User: The target is SsrA-binding protein from the Patescibacteria group.

Target sequence: MRIENKRAKFDYEVAETFEAGLILTGGEVKSIKAGQVNLTGARIIEKNGRLFVVGMSVPRYQFATDSEYDPGRIRELLFHKKEVTSILSKKQAHGLTLVALSAYNKGDLIKLEIGLVRGKKKYEKREQMKKRDEELALARRLKK

Starting nanobody, numbered sequentially: EVQLVESGGGLVQAGGSLRLSCVASGITVAEEYMAWYRQPPGNERDWVATIFEDITNYADSVKGRFTVSRDNAKNTLYLQMNSLEPEDTATYYCWDQFNKIWGQGTLVTVSS

Predicted complex (target, then binder):
Amino acid sequence: MRIENKRAKFDYEVAETFEAGLILTGGEVKSIKAGQVNLTGARIIEKNGRLFVVGMSVPRYQFATDSEYDPGRIRELLFHKKEVTSILSKKQAHGLTLVALSAYNKGDLIKLEIGLVRGKKKYEKREQMKKRDEELALARRLKK
Amino acid sequence: EVQLVESGGGLVQAGGSLRLSCVASGITVAEEYMAWYRQPPGNERDWVATIFEDITNYADSVKGRFTVSRDNAKNTLYLQMNSLEPEDTATYYCWDQFNKIWGQGTLVTVSS
């Protein structure tokens, strides 16, 4: 299973990527393995030397208890302190942004791919839109 | 020392409204991931609403009836509760996710 943050990949050029672990409940792991995760609008923030993903939505697993659950709860990224320091140093030195790029399983574990990224140039976005529009037009023609 | 103090609870008739307040000290509410939870009598704490920057989210059971907001000048989190039902009877807590701090709670009782 792998779920992409399509908006981030459209908006940003990726300079470097990192793999993060997450602390998840059993129900969250089951939902994510079933592909029930949304990364649209997800971003990475720093607080007190720790990194968190905000806006990663994981719906309640259908066999969970009746308790209300915040599907958009913040989730700490599992990094050693030296790793966080290194990532933040690179971010600052190159004026980059941290984003969530994808979520996937690696064996029984769920991982989050995060990236140091920069905004794409107008030309690059225009070329992507042209390609997308051509694919949609082709799809419409082949529909018959 | 981080402290969260809830107030505004009380007894209200079904269909009524209440506004809960959570006054924070030791943090800046505008910079935190803040939430309201509630614990019905004899039950587990349930998530009610979350606010972070301009993003708000609500449990399905309260959507359209409850509104979370904050006043940055007063460093206070609010929960406006409208169209209250007996099922909304609970102790309401504010929660700071980054610091993992609960308030002491304020009791809301909705009578039929």

All structures and outcomes here are computed predictions, untested by experiment.

The first step is Y33->F with F52->L in the nanobody. What happens?

Model: Y33, in CDR1, hydrogen-bonds to target D70 and the G72 backbone and packs against I74. Binder F52, in CDR2, rests on target I45 and V54. The pair ranks far worse, with no reliable placement on the target. Losing the tyrosine hydroxyl may matter, but the two effects cannot be separated.

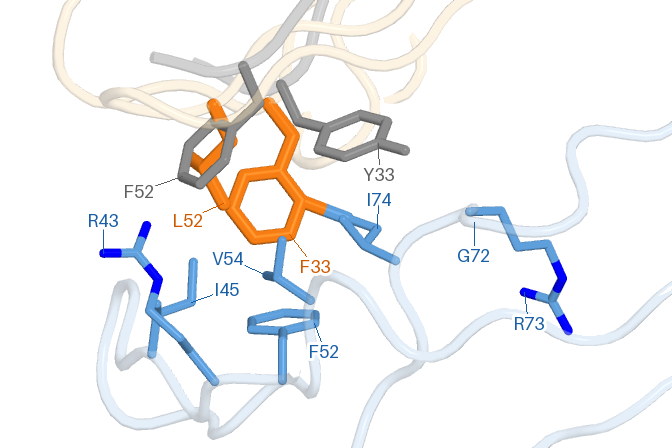
Y33->F and F52->L near target I45, V54, G72 and I74, with old side chains gray, new ones orange and target residues blue. Throughout, dashed lines are the polar contacts of just the one model drawn; the text follows the consensus of the predictions, so the two can differ.

User: What about T28->D with I55->Q?

Model: T28, in CDR1, has no stable contact, and I55, in CDR2, grazes target R43. This ranks better and becomes the parent sequence. Neither new residue holds a contact, though binder F98 gains a backbone hydrogen bond to target R50 and binder W47 leaves target P71. Any benefit seems indirect.

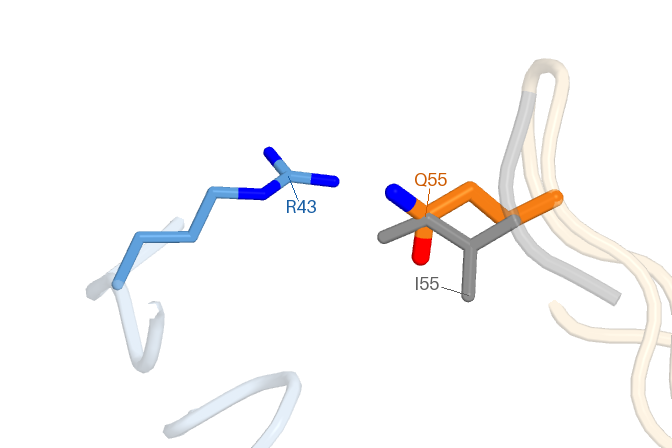
I55->Q beside target R43.

User: Next is E31->Y with T50->D.

Model: E31, in CDR1, hydrogen-bonds through its backbone to target K47, while T50, in CDR2, hydrogen-bonds to target D70. The variant ranks far worse and finds no convincing pose. An aspartate facing D70 could be repelled, although E31->Y may contribute.

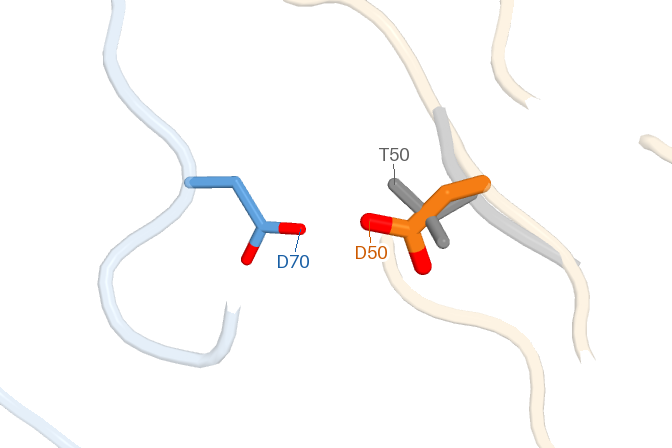
T50->D near target D70, with the variant overlaid on the earlier design's pose.

User: And N99->D?

Model: N99, in CDR3, makes no lasting contact. The mutation ranks worse. The aspartate brushes target N48 and R50, and binder Y33 picks up packing against target R73, but none of this explains the decline.

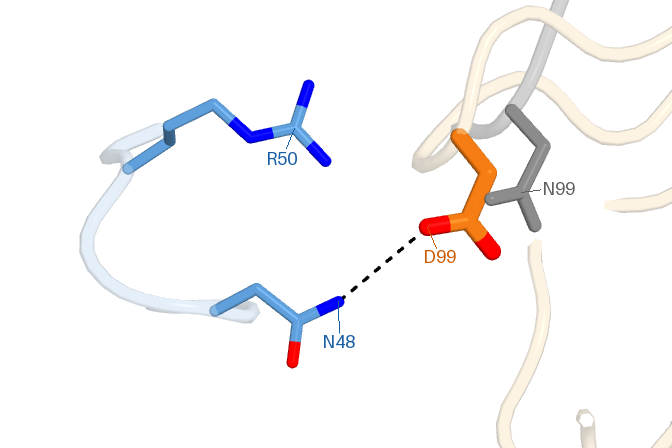
N99->D near target N48 and R50.

User: How does Y33->L fare with F98->Y?

Model: Y33 still engages target D70, G72 and I74. F98, in CDR3, sits against target I45, K47, F52 and I74, with its backbone bonded to R50. Together they rank far worse, and the pose is uncertain. Leucine cannot make tyrosine's side-chain hydrogen bonds, and a hydroxyl at 98 might crowd a largely nonpolar patch; either could be responsible.

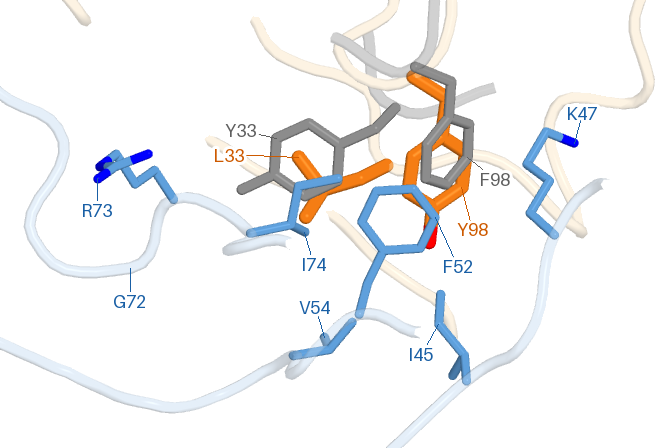
F98->Y and Y33->L among target I45, K47, F52, G72 and I74.

User: Suppose A30->D accompanies N99->D.

Model: Neither A30, in CDR1, nor N99 touches the target consistently. The result ranks worse. D30 makes no stable contact, D99 skims target N48, and Y33 again meets target R73. Since N99->D also hurts alone, it is the likelier cause.

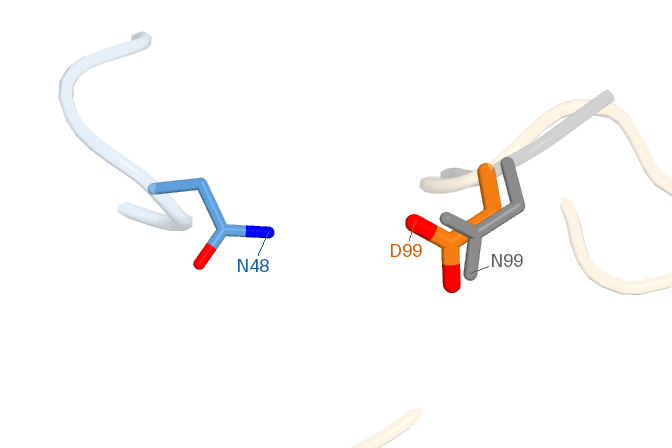
N99->D beside target N48.

User: What does Y33->W do?

Model: It replaces the tyrosine that bonds to target D70 and G72 and leans on I74. It ranks far worse. Tryptophan packs against target R73 and I74 but makes neither hydrogen bond, suggesting that a bigger ring cannot substitute for a well-placed hydroxyl.

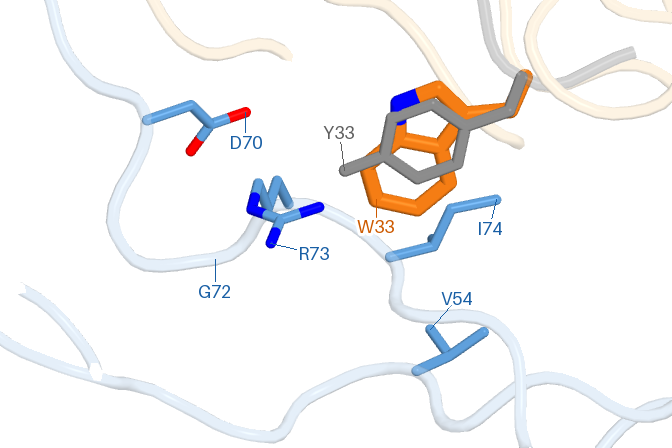
Y33->W near target D70, G72, R73 and I74.

User: And Y33->E with F52->W?

Model: Y33 has those same contacts, and binder F52 covers target I45 and V54. This combination ranks far worse. E33 packs against target I74 and bonds to its backbone, but brings negative charge close to D70, a plausible penalty. W52 lies on target I45 and I74, while binder Q97 loses I74. Neither mutation's share is isolated.

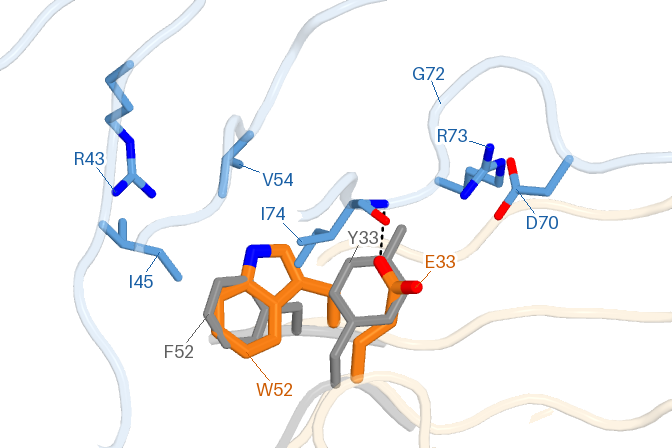
Y33->E and F52->W near target I45, V54, D70 and I74.

User: The next step is F98->Q.

Model: The phenylalanine nestles among target I45, K47, F52 and I74. Glutamine ranks worse. It keeps target F52, I74 and the backbone bond to R50, but loses I45 and K47; Y33 adds target R73. A slimmer, polar side chain probably covers this patch less well.

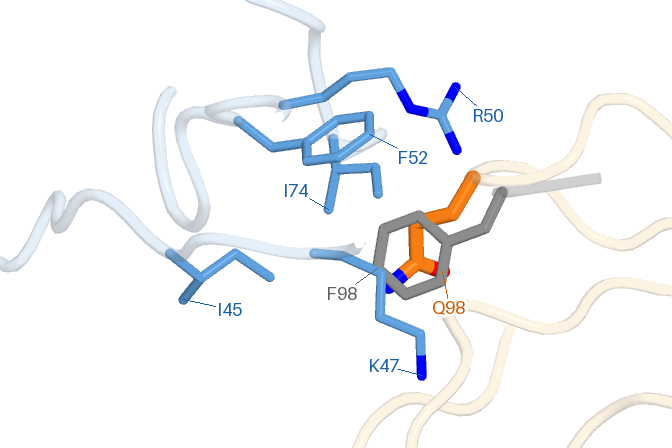
F98->Q among target I45, K47, R50, F52 and I74.

User: What about Y33->L alone?

Model: The tyrosine's partners remain target D70, G72 and I74. Leucine ranks far worse, leaving no dependable pose. This mutation alone could therefore account for the earlier result with F98->Y, whose own effect remains unknown.

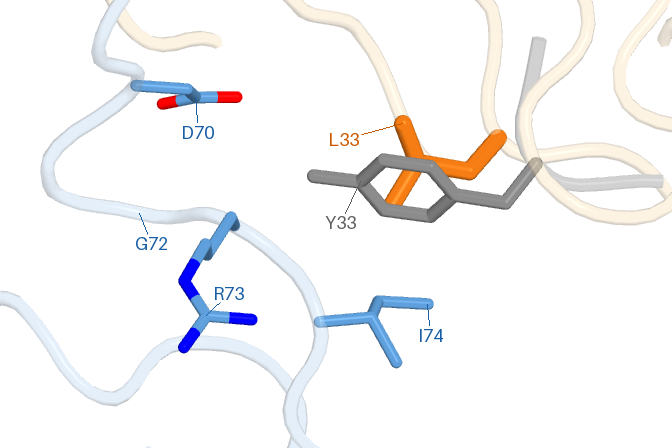
Y33->L near target D70, G72, R73 and I74.

User: How about N57->R?

Model: N57, in CDR2, has no regular partner on the target. Arginine ranks better and enters the parent sequence. It forms a salt bridge with target D70, packs against G72 and hydrogen-bonds to that glycine's backbone. Its length and positive charge appear well suited to this acidic loop.

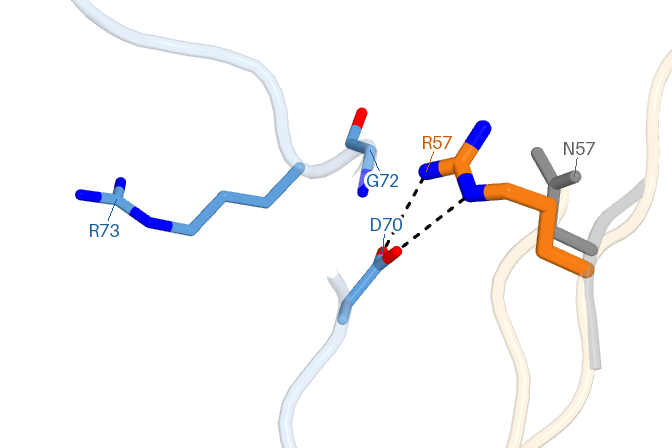
N57->R near target D70, G72 and R73.

User: With R57 present, how does Y33->L do?

Model: In this parent sequence, Y33 bonds to the backbones of target G72 and I74 and lies against R73 and I74. The mutation ranks far worse. Leucine retains only the I74 packing, although binder Q97 gains a bond to that residue's backbone. Arginine evidently cannot compensate for the missing tyrosine.

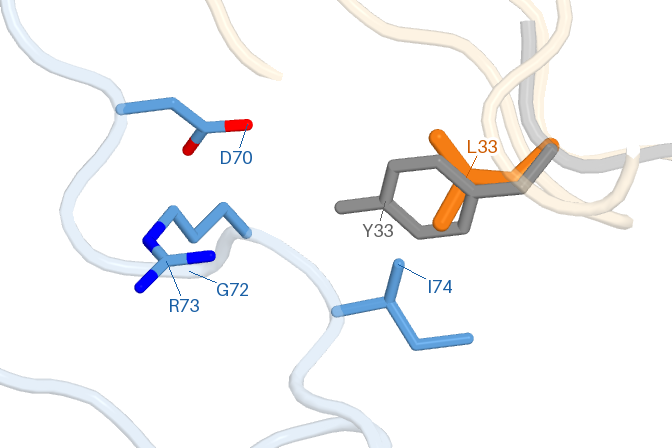
Y33->L beside target D70, G72, R73 and I74.

User: And E32->L?

Model: E32, in CDR1, forms a salt bridge with target K47. The variant ranks about the same, so the parent sequence stays. Leucine holds no contact. Binder Y33 gains target V54, binder W47 gains target E68, and Q97 replaces Y33 in bonding to the target I74 backbone. The salt bridge seems dispensable, or these shifts offset its loss.

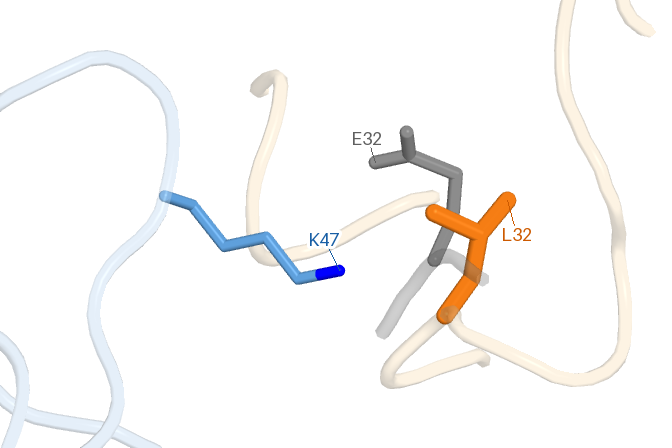
E32->L near target K47.

User: What happens with V29->I and F52->D?

Model: V29, in CDR1, has no persistent contact, whereas binder F52 packs against target I45 and V54. The pair ranks better, and both join the parent sequence. I29 stays clear of the target and D52 only grazes target G72. Y33 gives up its bond to the target I74 backbone but gains V54 packing and a hydrogen bond to R43, while W47 regains target P71. Removing the phenylalanine may let Y33 resettle, though neither mutation is tested alone.

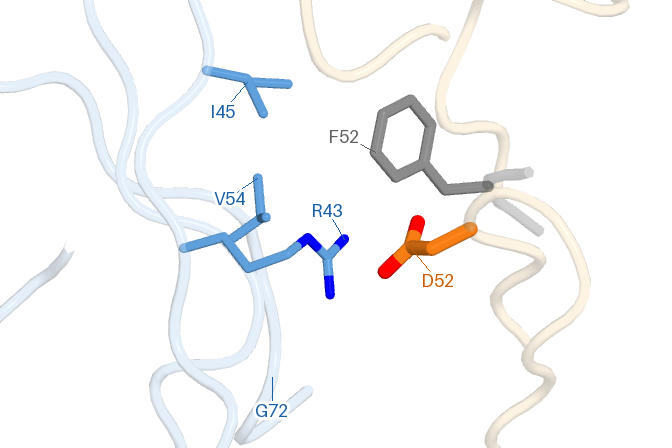
F52->D near target R43, I45, V54 and G72.

User: And E53->D with R57->Y?

Model: E53, in CDR2, pairs with target R43, and R57 grips target D70 and G72. This step ranks far worse. D53 keeps the R43 salt bridge and D52 adds another, but Y57 merely packs against G72. Binder E31, Y33 and W47 also lose hydrogen bonds to target K47, R43 and E68, respectively. Losing arginine's charge probably contributes, though E53->D may too.

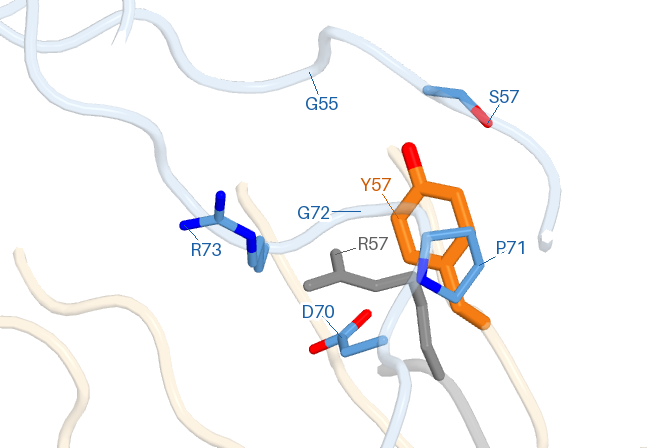
R57->Y near target D70, P71, G72 and R73.

User: Which design comes out best?

Model: The one carrying T28->D, V29->I, F52->D, I55->Q and N57->R. It ranks far better than the start, with a confidently predicted interface.

Its sequence is: EVQLVESGGGLVQAGGSLRLSCVASGIDIAEEYMAWYRQPPGNERDWVATIDEDQTRYADSVKGRFTVSRDNAKNTLYLQMNSLEPEDTATYYCWDQFNKIWGQGTLVTVSS

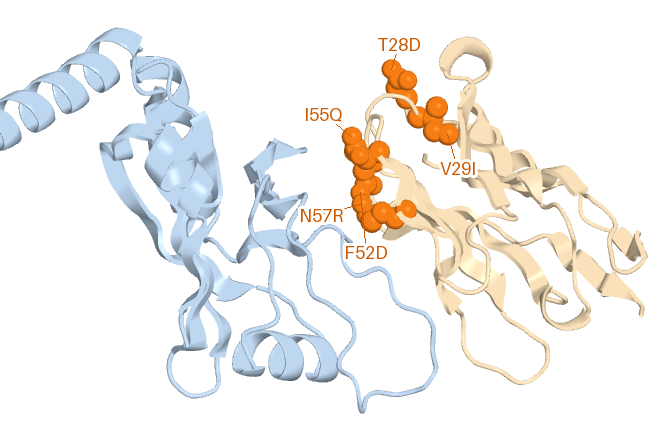
The final complex, with the target pale blue, the binder pale orange and side chains that differ from the start as orange spheres.

User: What does this target want from a binder?

Model: The predictions favor two aromatic anchors around target I74: tyrosine at binder position 33, combining ring packing with hydrogen bonding, and phenylalanine at 98, covering the patch around target I45 and F52. Target D70 suits hydrogen-bond donors and positive charge, supplied by binder T50 and R57.

Binder W47 lies along target E68 to P71, and binder E53 and K100 pair with target R43 and E76, although their individual contributions are untested. Binder position 52 need not be aromatic, and 32 tolerates losing its charge.

The predictions argue against replacing Y33, putting glutamine at 98 or aspartate at 99 and, more tentatively, removing R57 or placing an acidic side chain opposite target D70.